The target is PreQ(1) synthase from an Alphaproteobacteria bacterium, and the binder is an antibody Fv with a heavy chain (HC) and a light chain (LC), each numbered sequentially from its own first residue.

Target sequence: MDFLQRRGYLAVSPNPDPAKEYVATIEGKMDTGKIDVALRYVPDRDILDPGSFAAYLDVLGGMAWDSLEKAAVTIIDDINNEVVPRWARVVLSTKEGGTGYRHSVLLEDRQPKWANPALINRLKLH

Starting design: VH: EVQLEESGPELVKPGASVKISCKASGYTFRNYFMNWLRQKPGQGLEWIGWVFKDYYKNNEKFKDKATLTADTSSSIVYMHLSSLTSDDNAVYFCTRLNFPEPGFYWGEGTLLTVSS VL: DILMTQTPLSLPVSLGDQASISCRSSQSVLLGSTITFLEWYLQKPGQSPTLLIYKASNRASGVPDRFSGSGSGTDFTLKISRVEAEDLGVYYCFQTLSTPYTFGAGTKLEVK

Predicted complex (target, then binder):
Amino acid sequence: MDFLQRRGYLAVSPNPDPAKEYVATIEGKMDTGKIDVALRYVPDRDILDPGSFAAYLDVLGGMAWDSLEKAAVTIIDDINNEVVPRWARVVLSTKEGGTGYRHSVLLEDRQPKWANPALINRLKLH
Amino acid sequence: EVQLEESGPELVKPGASVKISCKASGYTFRNYFMNWLRQKPGQGLEWIGWVFKDYYKNNEKFKDKATLTADTSSSIVYMHLSSLTSDDNAVYFCTRLNFPEPGFYWGEGTLLTVSS
Amino acid sequence: DILMTQTPLSLPVSLGDQASISCRSSQSVLLGSTITFLEWYLQKPGQSPTLLIYKASNRASGVPDRFSGSGSGTDFTLKISRVEAEDLGVYYCFQTLSTPYTFGAGTKLEVK
Repeated sequence: MDFLQRRGYLAVSPNPDPAKEYVATIEGKMDTGKIDVALRYVPDRDILDPGSFAAYLDVLGGMAWDSLEKAAVTIIDDINNEVVPRWARVVLSTKEGGTGYRHSVLLEDRQPKWANPALINRLKLH
Repeated sequence: EVQLEESGPELVKPGASVKISCKASGYTFRNYFMNWLRQKPGQGLEWIGWVFKDYYKNNEKFKDKATLTADTSSSIVYMHLSSLTSDDNAVYFCTRLNFPEPGFYWGEGTLLTVSS
Repeated sequence: DILMTQTPLSLPVSLGDQASISCRSSQSVLLGSTITFLEWYLQKPGQSPTLLIYKASNRASGVPDRFSGSGSGTDFTLKISRVEAEDLGVYYCFQTLSTPYTFGAGTKLEVK
């Protein structure tokens, strides 16, 4: 599968009010439910369709990944390219399936000149 | 509703070029791949290539025959076919790849006739 | 390139018969274990193709339940339980897992 075909699963529409700063959250699963995914972002010009993000995670989970970290990096890069948010956070977590550990990766990125620590500090970690 | 409106039939001489168009409506154009397909008389379907945003991809079979472009502000895709011969006689369809599902939406087709 | 091989190329039937069309891909069109990128289309004479089945087994909106798709990996089947006159035409299987996207050669369903 072409990487542009993967990105094409991320459907966007205009942000209803770009002057307001708010956090949108989409939670889903990938790899047949083995990985929990939480996306939080502050929209700029566009908002992401949640159903399309779910379909995107299904496609992504069908691909081979060297690590949870690589999958997380791929997700945040695709979000930055297709949604172009002011700020985004992606958290991937595996379940403890008798392995004796859980594995989580948190990635966060923002536009260089954007900041709103009061808004971001109110969020739950995940 | 999704509508794909192709340009009308073309009758051209061997060696000429033609540019056919497909105007899309009823959806957010930049979210979807726009494809071109060919069907020669009495034959099956062949994929020529797609346009997505500012990206283009051709089937290697058509790399020297077809050039795909788009005007995203007008929601129009184009296919330029060069050095036409009778082997290029076909109906050319524009289609939209539907993500996440289902499959393609299809234009009515553009009949190209290359005559001596 | 993924080659799609359909059999038969011509399928004469009587109306009311069951019909079965096979499609075989040269490589798996299953992405990992999750999504099968296999579609079935019907093209009636003088018309654009219309979608019947997507993801190997899901009927598109408005497609009668006499149409069913099955198979996995590389081997796929389209069945029509009772052929009606409006079902006549050419059936194509199609893969969109990797470029170039490819069709089978088609199966013409026609009256005996």

The structures and effects described here are a structural model's predictions, plausible but not confirmed by any experiment.

What happens when HC F33->H in CDR-H1 and LC I35->N in CDR-L1 are made together in the starting design? F33 packs against target L4 and Q5, while I35 rests on target D58 and V59. The pair ranks far worse, and the starting design stays the best. The model no longer places the variant confidently, so there are no new contacts to read. A likely reason is that both replacements are more polar than the greasy side chains they replace, though the trial cannot divide the blame.

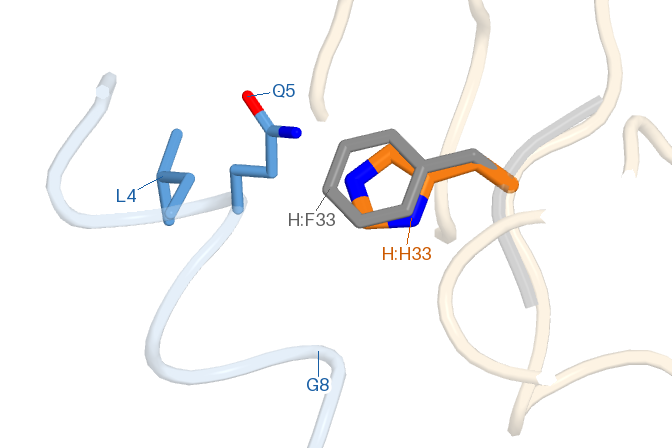
HC F33->H laid onto the earlier design's pose, with the old side chain gray, the new one orange and target L4, Q5 and G8 blue. In every panel, a dashed line is a polar contact in that particular model; some don't hold up in repeat predictions, and the text doesn't count them.

Does HC F33 tolerate a closer relative? This trial joins F33->Y to F52->I in CDR-H2, where F52 packs on target G8 and F33 still covers target L4 and Q5. The calculation strongly disfavors the combination, which is dropped. Again no reliable placement emerges. Tyrosine keeps the ring but adds a polar hydroxyl, and isoleucine gives up an aromatic ring; either change could plausibly hurt.

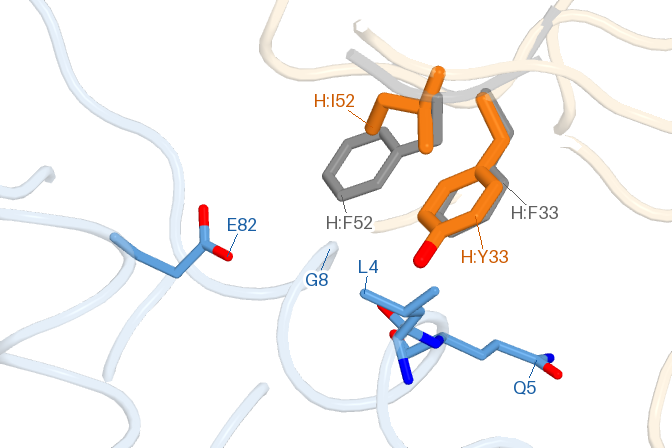
HC F33->Y/F52->I laid onto the earlier design's pose, with target L4, Q5, G8 and E82.

LC G32, in CDR-L1, has no side chain, and its backbone hydrogen-bonds to the backbone of target G62. What does G32->I do? On its own, this mutation is predicted to diminish binding severely, so G32 stays. The model loses its confident pose, perhaps because a bulky side chain does not fit where the two backbones meet.

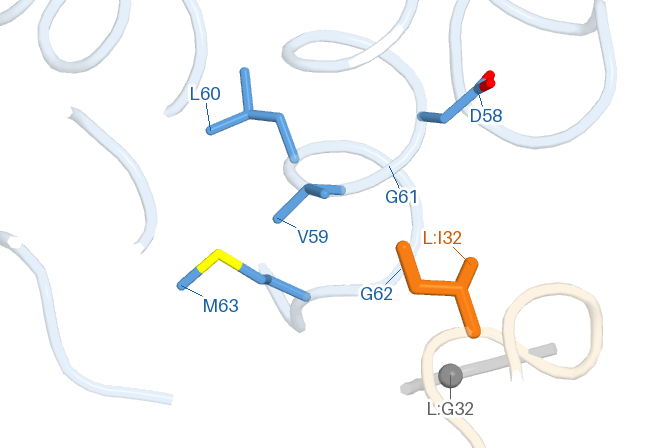
LC G32->I laid onto the earlier design's pose, with target D58, V59, L60, G61, G62 and M63.

Would the smallest possible side chain at that glycine fare differently? Here G32->A comes with LC Y101->T in CDR-L3, where Y101 both packs on and hydrogen-bonds to target Q5. The double mutant ranks far worse than the best design so far and is not kept. Its position at the site is uncertain. The added methyl may crowd the backbone contact, but losing the tyrosine's ring could matter as much.

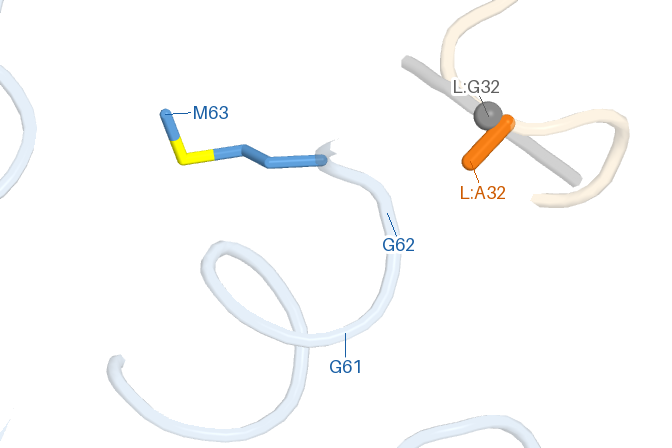
LC G32->A laid onto the earlier design's pose, with target G61, G62 and M63.

HC T28, in CDR-H1, only grazes target V12. Is T28->I an improvement? Yes: the calculation favors it, and I28 is carried forward in a new best design. The isoleucine now packs on target S13. Its larger, greasier side chain probably offers more surface for contact than threonine did.

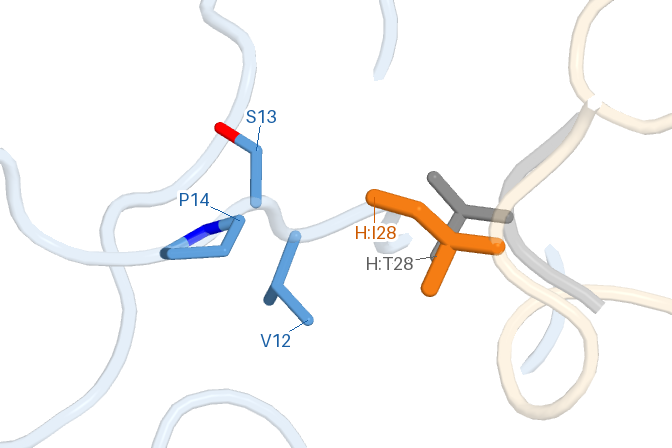
HC T28->I, with target V12, S13 and P14.

LC F37, in CDR-L1, packs on target M1. Can a charged residue, F37->E, take its place? Predicted affinity is far lower, and F37 remains. The variant has no trustworthy pose. Since this mutation stands alone, the result points to position 37 itself, and the likely reason is that a negative charge is a poor substitute for an aromatic ring against methionine.

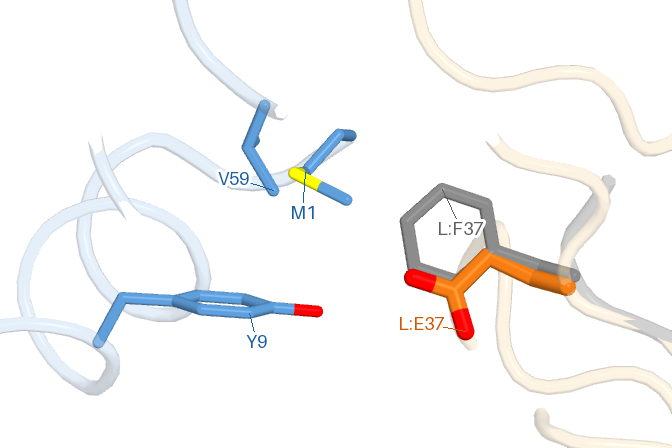
LC F37->E laid onto the earlier design's pose, with target M1, Y9 and V59.

Now three positions turn to isoleucine at once: HC R30->I, HC K57->I and LC T96->I. R30 (CDR-H1) forms a salt bridge with target D46, K57 (CDR-H2) forms one with target D2, and T96 (CDR-L3) hydrogen-bonds to target Q5 through its backbone. How does the trio fare? It ranks worse, and none of it is kept. I30 has no lasting contact with the target, I57 only brushes D2, and HC F33 trades target L4 for G8. The backbone bond from LC 96 survives, so the loss of two charge pairs is the more likely cause.

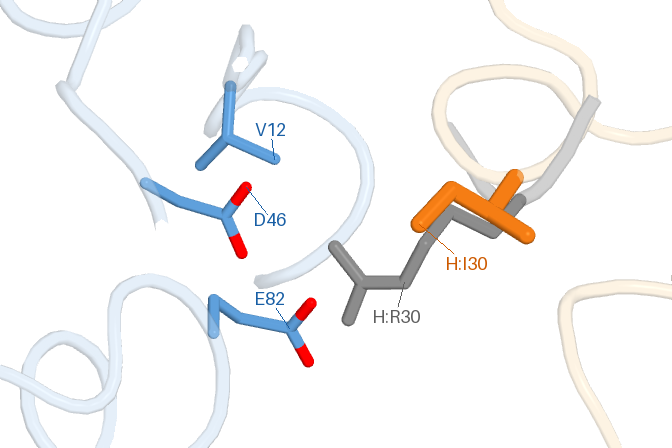
HC R30->I, with target V12, D46 and E82.

Back at LC G32, still bonded through its backbone to target G62, does leucine do any better than the side chains already tried? G32->L is predicted to diminish binding greatly, and the best design so far is unchanged. No dependable pose is found. As with isoleucine, the simplest inference is that a large side chain is unwelcome here.

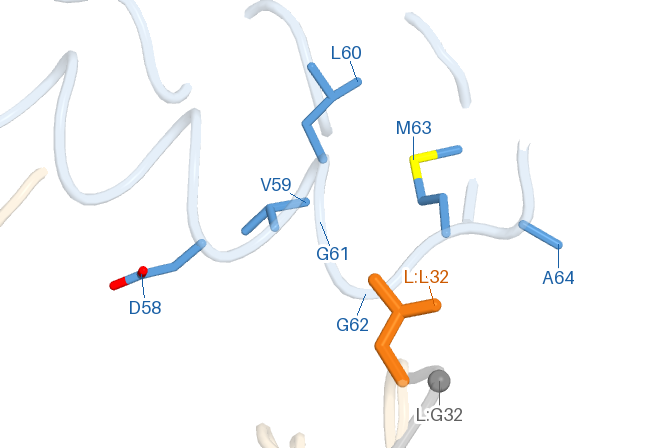
LC G32->L laid onto the earlier design's pose, with target D58, V59, L60, G61, G62, M63 and A64.

What if three HC aromatics shrink or disappear together? The trial makes F33->V, Y55->Q in CDR-H2 and F99->L in CDR-H3. F33 packs on target L4 and Q5, Y55 on L4, and F99 on Q5 and Y9. The triple mutant ranks far worse and is set aside. The model is unsure how it would sit on the target. Losing three aromatic rings at once is a likely reason, but nothing here shows which loss matters most.

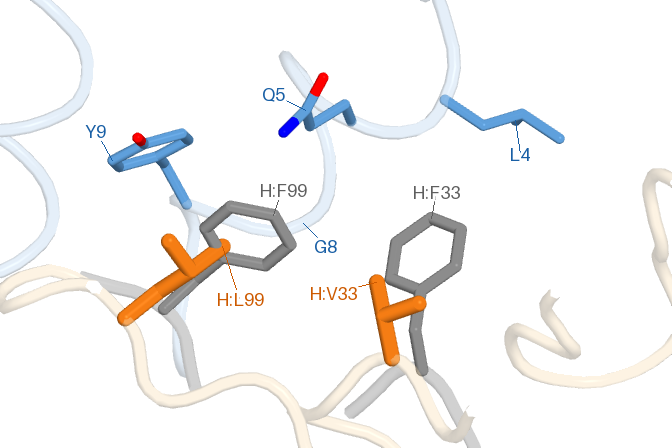
HC F33->V and F99->L, with target L4, Q5, G8 and Y9.

Consider HC R30->L/F33->M with LC I35->D. R30 pairs with target D46, F33 packs on target L4 and Q5, and I35 packs on target D58 and V59. Does predicted binding hold? No, it falls a long way, and all three original residues stay. There is no confident placement to interpret. One clear concern is charge: the variant removes a positive partner from D46 and sets a negative residue where I35 met D58, itself negative.

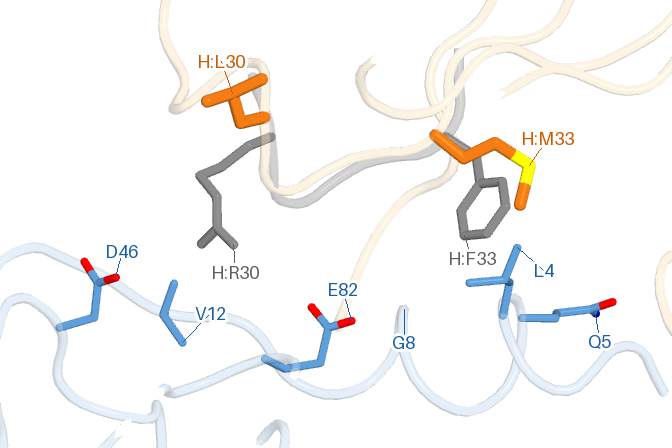
HC F33->M/R30->L laid onto the earlier design's pose, with target L4, Q5, G8, V12, D46 and E82.

LC L31, in CDR-L1, packs on target M1, V59, G62 and M63. What does L31->P cost, if anything? It costs a great deal: the single mutation ranks far worse and is rejected. P31 merely skims target G62, and although HC F33 gains packing on target G8, that does not make up for it. The smaller, more rigid proline probably cannot cover the greasy patch that leucine covers.

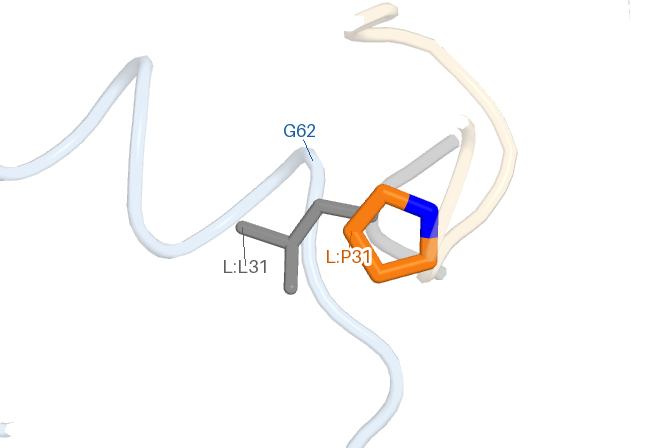
LC L31->P, with the old binder laid onto the new pose and target G62 shown.

Can the same leucine become serine while LC Y101, hydrogen-bonded to target Q5, becomes leucine? This is L31->S/Y101->L. The calculation disfavors the pair heavily, and both old residues stay. Once more the pose is not reliable. Serine is small and polar where leucine met mostly greasy neighbors, and leucine cannot make a side-chain hydrogen bond as tyrosine can; the two effects are not separated.

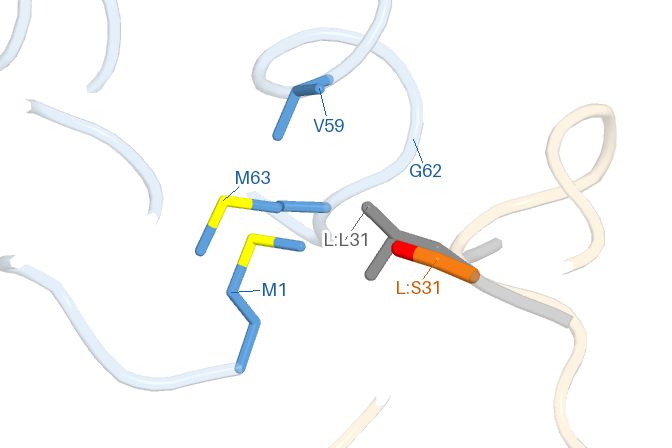
LC L31->S laid onto the earlier design's pose, with target M1, V59, G62 and M63.

HC F52, in CDR-H2, packs on target G8. What does adding a hydroxyl to that ring, F52->Y, do? Predicted affinity is higher, and Y52 joins I28 in the best design so far. The ring still packs on G8, and the residue now also hydrogen-bonds to target E82. That added polar contact, made without giving up the aromatic one, is the likely gain.

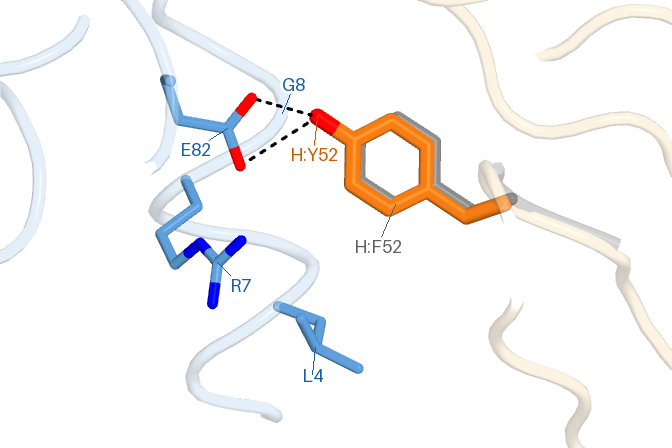
HC F52->Y, with target L4, R7, G8 and E82.

Could a large aromatic residue replace the salt bridge between HC R30 and target D46? R30->W is tried alone. It ranks worse, so arginine stays. W30 makes only a glancing contact with target V12, and the salt bridge is gone. Tryptophan's size does not seem to compensate for the missing positive charge.

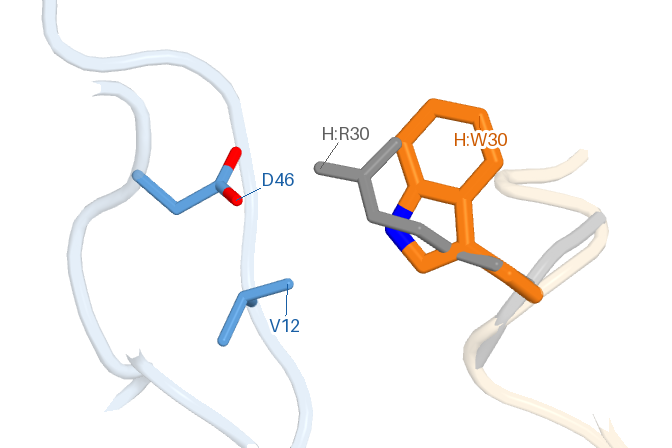
HC R30->W, with target V12 and D46.

The new HC Y52 packs on target G8 and hydrogen-bonds to target E82. With an acid so close, is lysine better? Y52->K is predicted to diminish binding, and Y52 is kept. K52 still packs on G8, and HC F33 gains a contact there too, but no steady bond to E82 appears. Opposite charge nearby is evidently no guarantee of a salt bridge, and losing the ring and its hydrogen bond probably explains the drop.

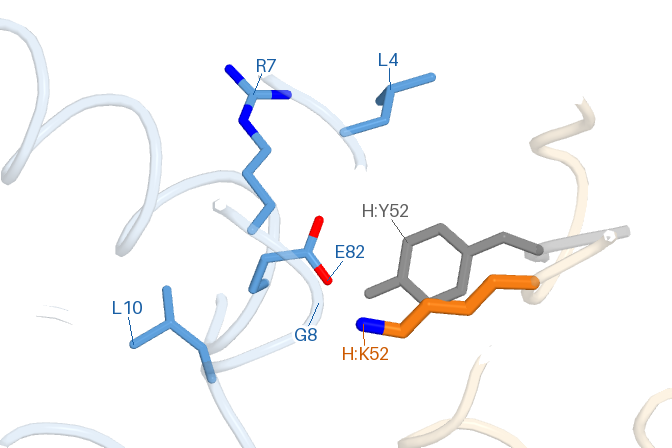
HC Y52->K, with target L4, R7, G8, L10 and E82.

What follows when two positive residues are swapped for each other's type and a negative one is added? The mutations are HC R30->K, HC K57->R and LC S98->D in CDR-L3. R30 pairs with target D46 and K57 with target D2, while S98 has no steady contact. The combination ranks better, and all three are carried forward. Both salt bridges persist, and D98 hydrogen-bonds to the backbone of target M1. That new bond is a reasonable explanation, though the three mutations are never tested apart.

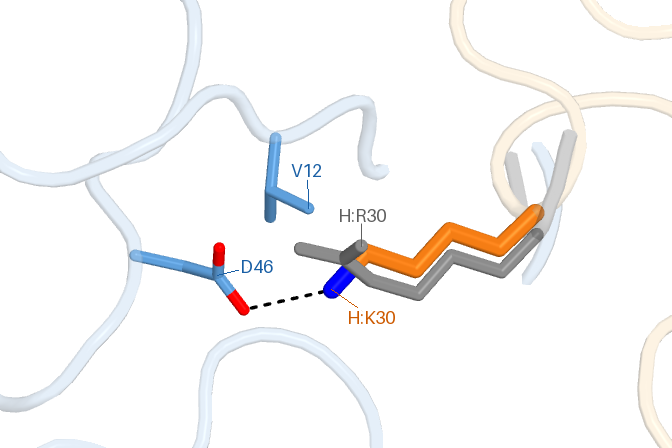
HC R30->K, with target V12 and D46.

Finally for this design, do HC N58->Y and F99->L help? N58, in CDR-H2, has no steady target contact; F99 packs on target Q5 and Y9. The calculation favors the pair, and both become part of the best design so far. Y58 still touches nothing steadily, and L99 keeps Y9 but lets go of Q5. Elsewhere, HC P100 gains target S52, LC Y101 regains packing on Q5, and LC L31 loses M1. These mixed shifts do not clearly explain the improvement.

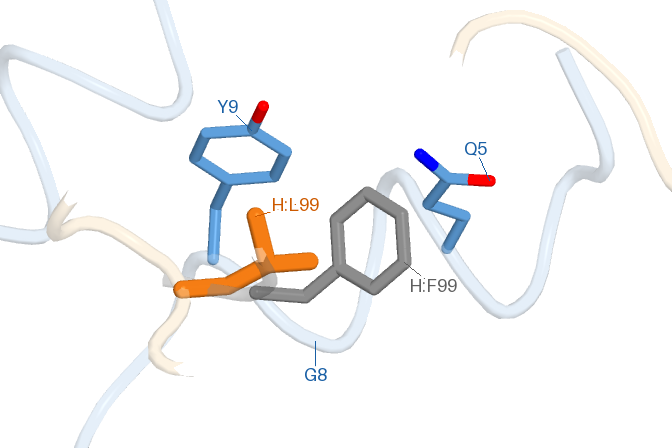
HC F99->L, with target Q5, G8 and Y9.

The overall best is this last variant, with HC T28->I/R30->K/F52->Y/K57->R/N58->Y/F99->L and LC S98->D. It ranks far better than the starting design, and its modelled interface is confident.

Final design: VH: EVQLEESGPELVKPGASVKISCKASGYIFKNYFMNWLRQKPGQGLEWIGWVYKDYYRYNEKFKDKATLTADTSSSIVYMHLSSLTSDDNAVYFCTRLNLPEPGFYWGEGTLLTVSS VL: DILMTQTPLSLPVSLGDQASISCRSSQSVLLGSTITFLEWYLQKPGQSPTLLIYKASNRASGVPDRFSGSGSGTDFTLKISRVEAEDLGVYYCFQTLDTPYTFGAGTKLEVK

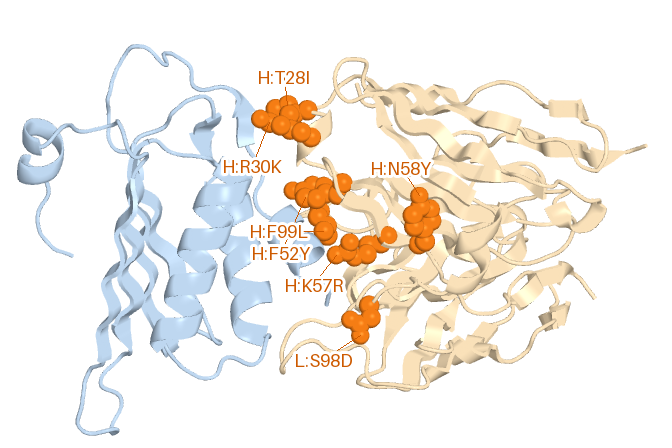
The whole final complex, with the target pale blue, the binder pale orange and the side chains that differ from the start shown as orange spheres.

What do the predictions favor against this target? Along its acidic edge, they favor positive charge: lysine or arginine at HC 30 for target D46 and at HC 57 for D2. Replacing R30 with tryptophan alone ranks worse; the evidence at 57 comes only from combinations. HC 52 suits tyrosine, which can both pack on G8 and hydrogen-bond to E82, better than phenylalanine or lysine.

The greasy parts of the site call for matching side chains. LC L31 and F37 look important, since proline at 31 and glutamate at 37 each do great predicted harm alone. HC F33 and LC I35 are best left as they are, but with less certainty, because their replacements always came with other mutations. HC 28 gains from isoleucine. HC 99 accepts leucine in the final setting, even though the same mutation also appears in a failed trio.

LC G32 should stay glycine: isoleucine and leucine fail there alone, and alanine fails in company. LC Y101 is worth keeping for its contacts with Q5, though it too was never tested by itself, and aspartate at LC 98 is a promising partner for the backbone of M1. Above all, avoid side chains at LC 32, charge at LC 37, and the loss of positive charge at HC 30.